# Tuning a nanobody against the archaeal protein AOA66_0371

The target is the UPF0201 protein AOA66_0371, or possibly one domain of it: MDEVDVHVEVEVNPTEDPEKVRKAVENIFGSVEFEVKTHGRGSLLIAKSKGIDGLTKLYNLLRRERIRDAARGVLFDGLEEKSTVFYLNKQVAYAGRISFSKPVAESPLGPIKVQIRCDNPRELIEWLAPKTT

The starting nanobody, numbered sequentially like the target: QVQLVESGGGLVQPGGSLRLSCAASRSLTDDVLVGWYRQAPGKERESVASHLLEFLISYADSVKGRFTISRDNAKNTVYLQMNSLKPEDTAVYYCTTKDFPTGERSWGQGTQVTVSS

Backbone model:
């Protein structure tokens, strides 16, 4: 039996407002526990949530934005044995929307890195982003 | 408005078993998370078990291996099979649903489970 864990990492660059970066994460994942660590000249926000409830906003954003087919591809591309990893554009997330990012260099401010862990990530992807038929 | 009605609670000796049922007034689909919470006197309500899909079932550590959540979507019913009951399991047990499309969570009125010699 499987438990879903969401782990989010995002850089807070020295020129950024940490509260805005926190809001970008909350816009996608809701109320989450945050931890701050020193990272280079700035900091790293780490957000964690436990349980499928943490995916409520993501579930609905994928449907409202009508991007499930694109999301499906990204989630399968990030598939590992017990997780899927994907990246979001930080500035778009602050606006309450979803734009998938590459791990490196799309934005000078860096992406939001998301890892969703569970025993059956393929089936989780099927639930989050089913084929639109 | 979703209505949830629990039944099956009662008094049971340590080591005994009970099966709780929860009748829902709405269709239970793959987008409805169902679960059981409990609240002992003087404590906060805590999650006991949740079920979305057969591969997405979760239990509190204190009940793993003893409790089993299940659902029958055709009957709009959620179950909690409680085995090897301990005095620590004494609480009011609440059925809950969360509808992912709306974000709405609903609660039942609760059913008392008392584990005592």
């Amino acid at each position: 039996m499987d438990e879903v864990d969401v782990h989010v990492e995002v850089e807070v660059n020295p020129t950024e407002d940490p509260e805005k970066v926190r809001k970008a994460v909350e816009n996608i994942f809701g109320s989450v526990e945050f931890e701050v660590k020193t990272h280079g000249r700035g900091s790293l926000l780490i957000a964690k949530s436990k349980g499928i409830d943490g995916l409520t906003k993501l579930y609905n954003l994928l449907r409202r934005e009508r991007i499930r087919d694109a999301a499906r591809g990204v989630l399968f591309d990030g598939l590992e044995e017990k997780s899927t990893v994907f990246y979001l554009n930080k500035q778009v997330a602050y606006a309450g929307r979803i734009s998938f990012s590459k791990p490196v260099a799309e934005s000078p401010l860096g992406p939001i890195k998301v890892q969703i862990r569970c025993d059956n990530p393929r089936e989780l992807i099927e639930w989050l982003a089913p084929k639109t038929t | 408005q979703v209505q949830l009605v629990e039944s099956g609670g009662g008094l049971v000796q340590p080591g005994g078993s009970l099966r709780l049922s929860c009748a829902a007034s709405r269709s239970l689909t793959d987008d409805v998370l169902v679960g059981w919470y409990r609240q002992a006197p003087g404590k906060e309500r805590e999650s006991v078990a949740s079920h979305l899909l057969e591969f997405l079932i979760s239990y509190a550590d204190s009940v793993k291996g003893r409790f089993t959540i299940s659902r029958d979507n055709a009957k709009n019913t959620v179950y909690l099979q409680m085995n090897s009951l301990k005095p620590e399991d004494t609480a009011v047990y609440y059925c809950t649903t969360k509808d992912f499309p709306t974000g709405e969570r609903s609660w039942g009125q609760g059913t008392q489970v008392t584990v005592s010699s």

All structures and binding changes here are computed predictions, and none has been observed in an experiment.

## CDR2 and its neighbours in CDR3

Step 1 combines L52F and L56M in CDR2 with P101S in CDR3, and predicted affinity falls steeply. In the starting design, binder L52 rests against target I52 and W127, binder L56 grazes target V4, I52 and L124, and binder P101 leans on target Y59. The variant has no reliable pose. Phenylalanine may crowd its site, or serine may loosen the loop, but the effects cannot be separated.

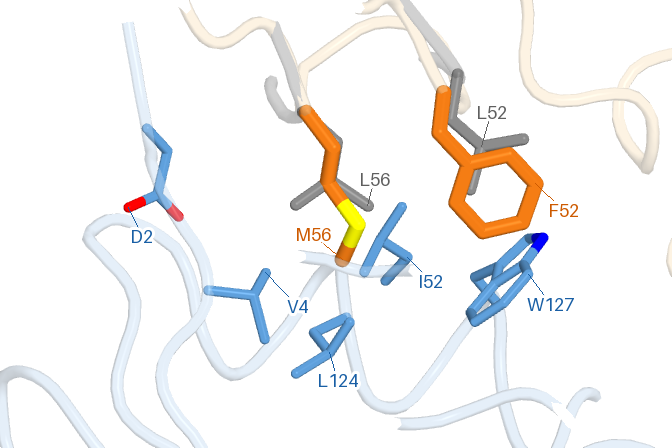
L56M and L52F overlaid on the starting pose near target V4, I52 and W127, with old side chains gray, new ones orange and target residues blue. Here and below, any dashes link polar atoms that lie close in one sampled model; the description keeps to bonds found in a majority of the models.

Step 2 makes L52M, L56Y and Y59R, all in CDR2. The modelled interface improves, and this design becomes the reference. Binder M52 keeps leucine's contacts, while binder R59 only brushes target E3. The clearest change is binder Y56, which lies against target E3, V4 and I52 and hydrogen-bonds to the I52 backbone. A ring tipped with a hydroxyl seems well suited to this partly greasy, partly polar spot, though the gain belongs to the trio.

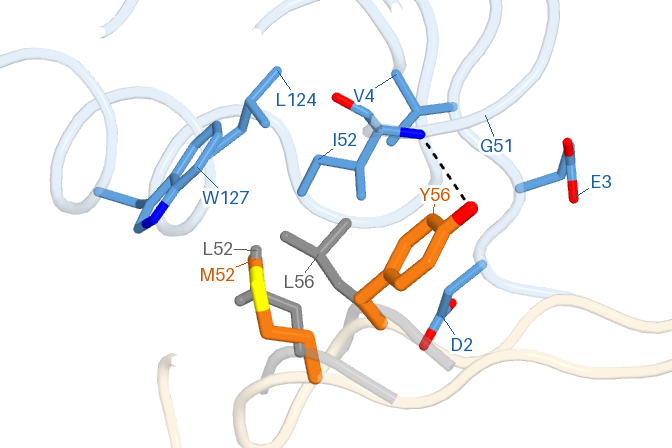
L56Y and L52M beside target E3, V4, I52 and W127.

In step 3, Y56P joins the CDR3 mutations F100Y and T102L, a set predicted to be very harmful. No dependable pose emerges. Proline removes the new tyrosine's contacts and constrains the backbone. Binder F100, which sits among target I52, T56, Y59 and W127, gains a hydroxyl that may be hard to accommodate. Binder T102 had no lasting contact to lose.

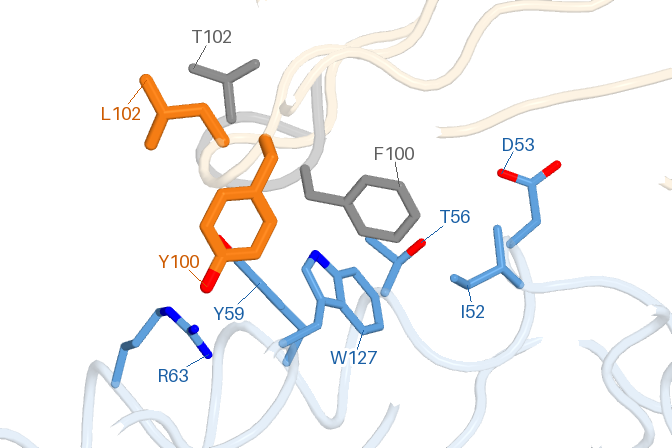
F100Y and T102L overlaid on the reference pose near target I52, T56, Y59 and W127.

Step 4 tries Y56R with F100V. Predicted affinity holds about level, and the reference stays. The nanobody shifts, leaving its R56 only skimming target M1 and E123. The smaller binder V100 retains target T56, Y59 and a backbone hydrogen bond to N60, but no longer reaches I52 or W127. Binder L33 picks up target D53, while binder M52, L53 and S58 lose contacts. The contacts do not explain why these losses cost so little.

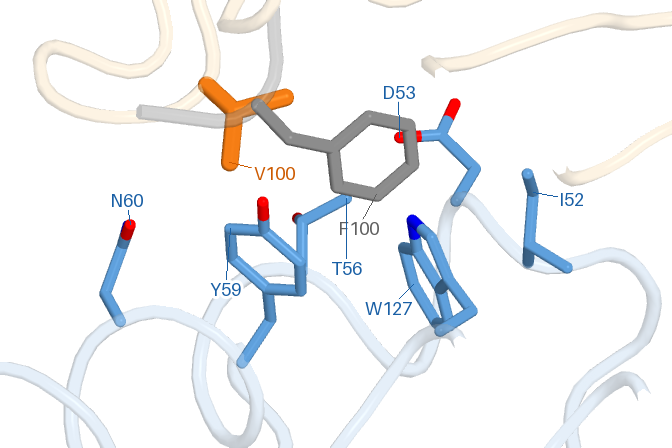
F100V among target I52, T56, Y59, N60 and W127.

With F55K and Y56F in step 5, the modelled interface deteriorates. Binder K55 keeps phenylalanine's contact with target E123, adds a salt bridge to it and forms a backbone hydrogen bond with target D2. Binder F56 settles against target V4, I52, L124 and W127, but lacks tyrosine's hydrogen bond. The pose moves, and binder S58 loses its bond to target E3. Apparently the new interactions do not repay the lost ones.

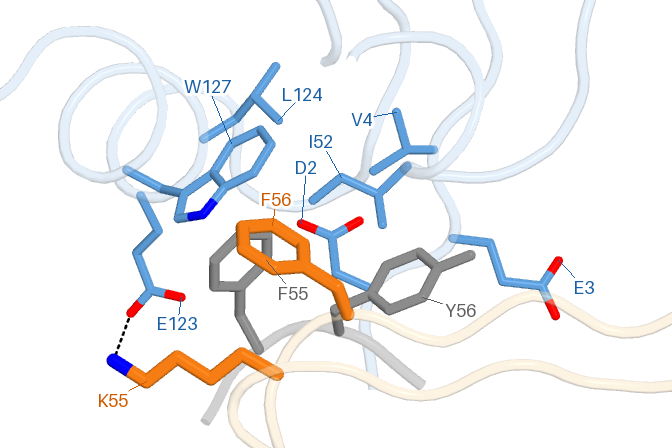
Y56F and F55K near target D2, I52, E123 and W127.

Step 6 restores two starting residues through Y56L and R59Y. Predicted affinity falls sharply, with no trustworthy pose. Leucine cannot make the side-chain hydrogen bond of binder Y56, and binder R59 no longer offers a positive charge near target E3. Only L52M now separates this variant from the start, which suggests that methionine alone did not deliver the earlier gain.

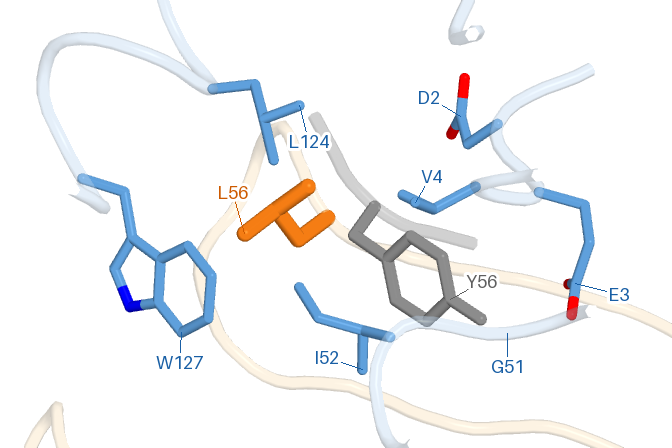
Y56L near target E3, V4 and I52.

## CDR3 and the helix around target T56

Step 7 pairs F100L with P101Y, and the modelled interface deteriorates badly. The variant cannot be placed with confidence. Binder F100 loses the ring that spanned target I52 to W127, and a bulky tyrosine replaces binder P101 beside target Y59. Since valine was tolerated at 100 in another combination, losing the ring may not be the whole explanation.

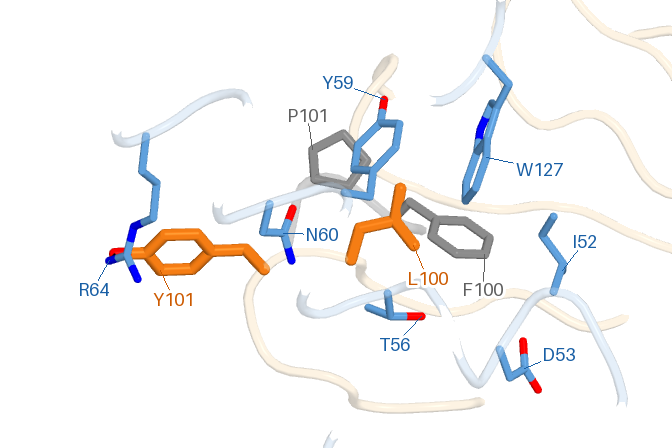
F100L and P101Y near target T56, Y59, N60 and W127.

G103P and R105S, in step 8, are together predicted to be strongly harmful, and the pose becomes uncertain. Binder G103 only grazes target T56, but proline could forbid a backbone shape that glycine allows. Serine cannot replace the salt bridge from binder R105 to target D53.

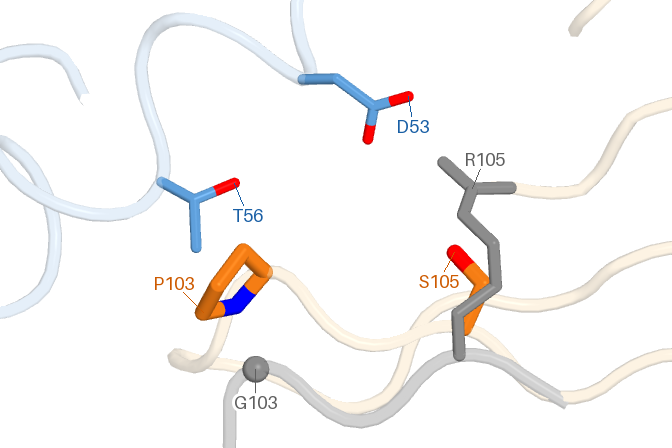
G103P and R105S overlaid on the reference pose beside target D53 and T56.

Step 9 brings Y56L and R105L, and predicted affinity falls a long way. No convincing pose is found. The leucines remove polar links from both loops: binder Y56's hydrogen bond to target I52 and binder R105's salt bridge to target D53. Either loss could matter.

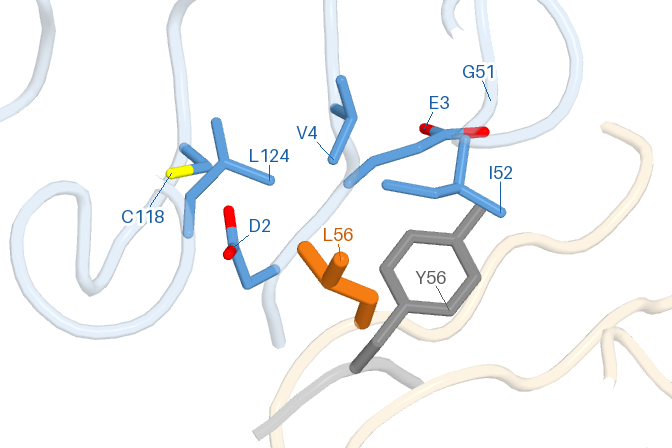
Y56L beside target V4, G51, I52 and L124.

## Around the target's N-terminus

Step 10 introduces Y56E and R59S in CDR2. The modelled interface deteriorates severely, leaving no reliable pose. The binder gives up a ring and a positive charge, and gains a negative charge near target D2 and E3. Repulsion from this acidic stretch is a plausible cause.

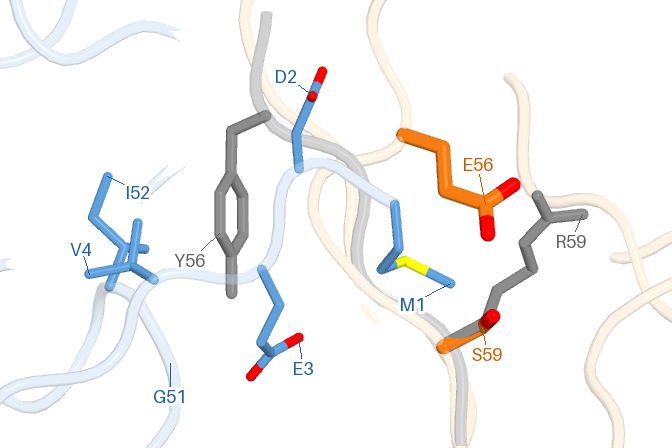
Y56E and R59S overlaid on the reference pose near target M1, D2, E3 and V4.

Step 11, S58K with F100P, is predicted to do great harm, and the binder has no settled placement. Lysine might complement target E3, but it is much longer than binder S58, which hydrogen-bonded there. Proline at binder 100 removes the ring and may distort the backbone that bonds to target N60.

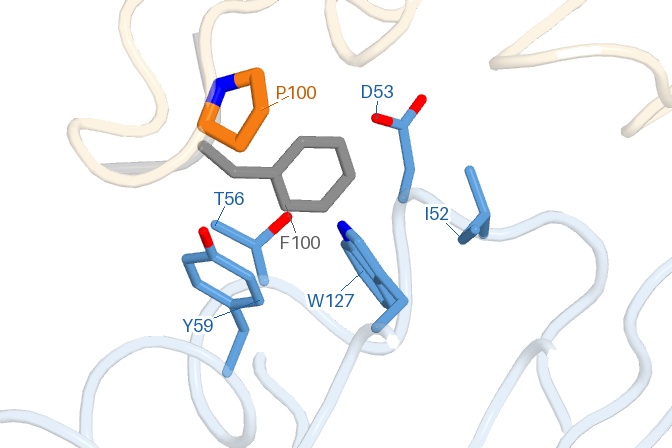
F100P overlaid on the reference pose among target I52, T56, Y59 and W127.

In step 12, E54D and S58T alter CDR2, and predicted affinity rises. Both pass into the new reference. Binder position 54 has no persistent target contact before or after, and binder T58 trades serine's hydrogen bond for a light touch on target D2 and E3. Nearby, binder F55 gains contact with target I52. A subtle resettling of the loop may be responsible, since the mutated residues' own contacts do not explain the gain.

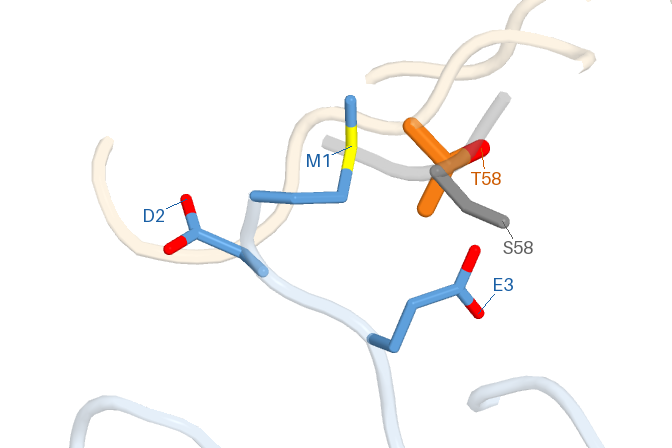
S58T beside target M1, D2 and E3.

## The hydrophobic patch around target W127

Step 13 makes F55L and Y56L, and predicted affinity falls heavily. Binder F55 had covered target I52, E123, L124 and W127, whereas leucine keeps only W127. Binder L56 loses tyrosine's packing and hydrogen bond, and just brushes target M1 and E123. In the shifted pose, binder M52 finds target Y59, but both it and binder L33 leave target I52. Binder D61 also comes close to the like-charged target D2. The two rings together appear to hold CDR2 in place.

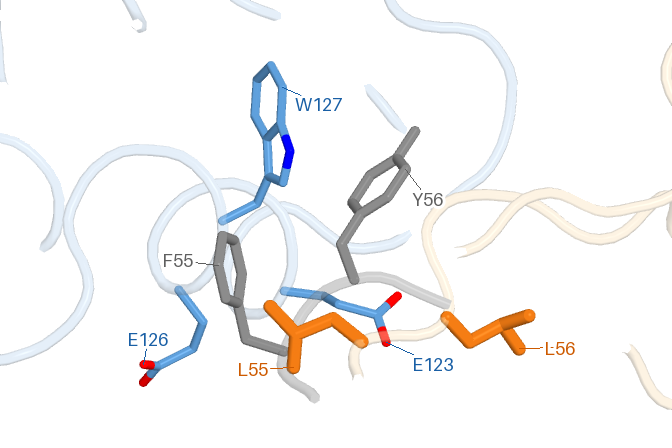
F55L and Y56L near target E123, E126 and W127, with the old binder overlaid on the new pose.

Step 14 combines L53Y in CDR2 with P101G in CDR3. The pair is predicted to be helpful and joins the reference. Binder Y53 lies against target W127 as leucine did, now offering an aromatic face. Binder G101, like the proline just before it, only grazes target Y59 and N60. Binder Y56 gains packing with target E3, and binder F100 with target D53, while binder D31 loses its hydrogen bond to target Y59 and binder M52 leaves target I52. Better ring packing, a more flexible CDR3 or both could account for the gain.

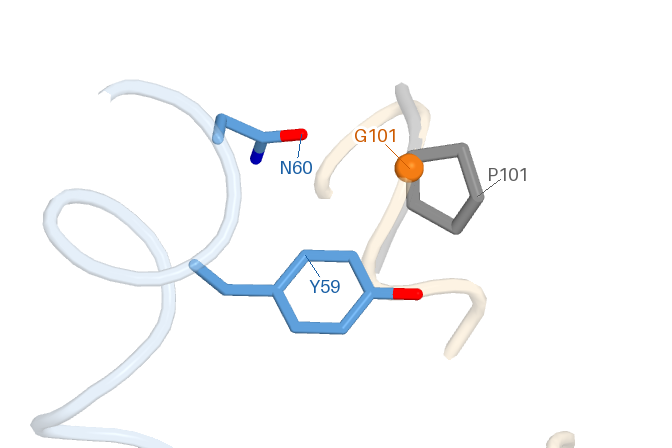
P101G next to target Y59 and N60.

For F55H and Y56L in step 15, the modelled interface deteriorates drastically, and no pose is dependable. Histidine puts a smaller, more polar ring where binder F55 met target E123, L124 and W127. Leucine forfeits the hydrogen bonds that binder Y56 now makes to both target E3 and the I52 backbone.

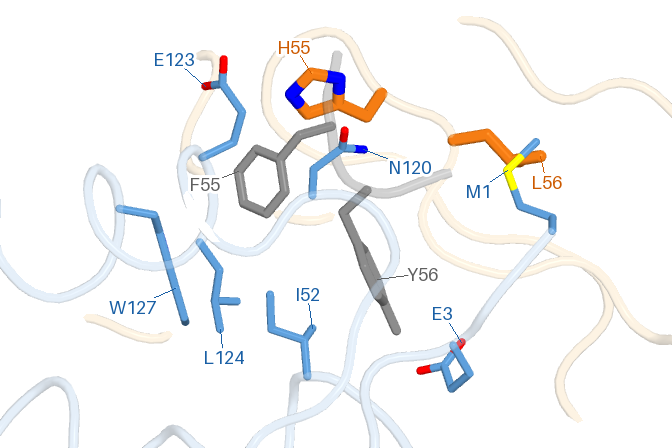
Y56L and F55H overlaid on the reference pose near target E3, I52, L124 and W127.

Step 16 tests F55Y, Y56E and T58K in CDR2. Predicted affinity falls far, again without a credible pose. Binder 55 gains a hydroxyl by a largely hydrophobic patch, and lysine replaces the compact binder T58 against target E3. Glutamate at binder 56 may be repelled by the target's acidic N-terminus, as suspected in step 10.

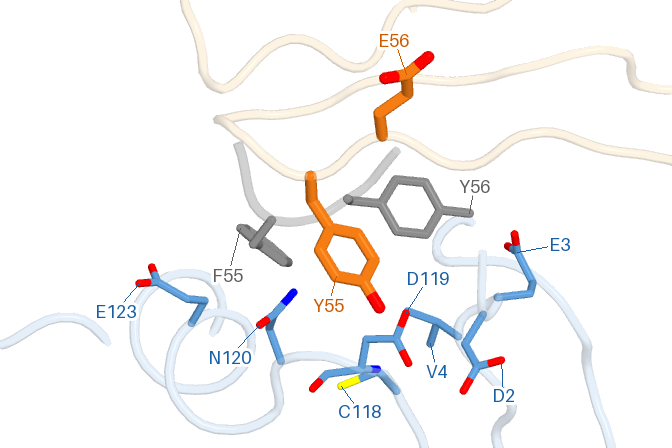
F55Y and Y56E overlaid on the reference pose near target D2, E3, D119 and E123.

Step 17 couples Y56F with G103I in CDR3, a combination predicted to be highly harmful. Binder I103 presses on target T56, which glycine hardly touched. Binder F56 loses tyrosine's hydrogen bonds and moves onto target E123, L124 and W127 while keeping I52, and binder F55 loses L124 and W127. As in step 5, the ring without its hydroxyl drifts toward the hydrophobic patch, here seemingly displacing its neighbour. Isoleucine may share the blame.

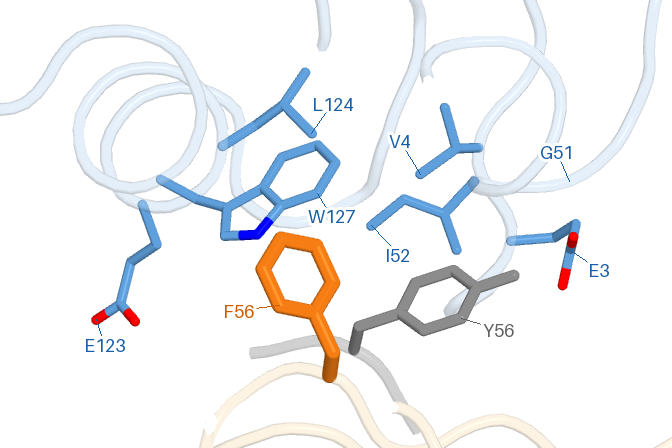
Y56F among target E3, V4, I52, L124 and W127.

## What the target wants

The best design is the reference from step 14, carrying L52M, L53Y, E54D, L56Y, S58T, Y59R and P101G. Its predicted affinity is far above that of the start, and its interface is modelled with moderate confidence.

Its sequence is: QVQLVESGGGLVQPGGSLRLSCAASRSLTDDVLVGWYRQAPGKERESVASHMYDFYITRADSVKGRFTISRDNAKNTVYLQMNSLKPEDTAVYYCTTKDFGTGERSWGQGTQVTVSS

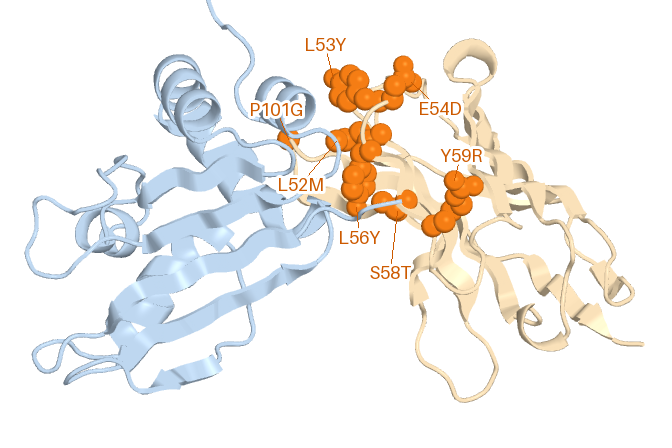
The final complex, with the target pale blue, the binder pale orange and side chains that differ from the start as orange spheres.

The predictions favor hydrophobic and aromatic cover for target I52, L124 and W127, supplied by binder L33, M52, Y53, F55 and F100. At binder 56 they favor tyrosine, whose ring packs while it hydrogen-bonds to target E3 and the I52 backbone. Binder I57, T58 and framework K64 extend the interface over target M1 and E3. In CDR3, they favor keeping the positive K98 and R105 against target D53, with glycine at binder 101 and 103.

Variants fare poorly in the predictions when they put an acid at binder 56, remove its hydroxyl, replace binder F55, lose binder R105 or add proline to the binding loops. Every step changes several residues, so these preferences remain inferences. The level result for Y56R with F100V suggests that the target can also accept a somewhat different arrangement.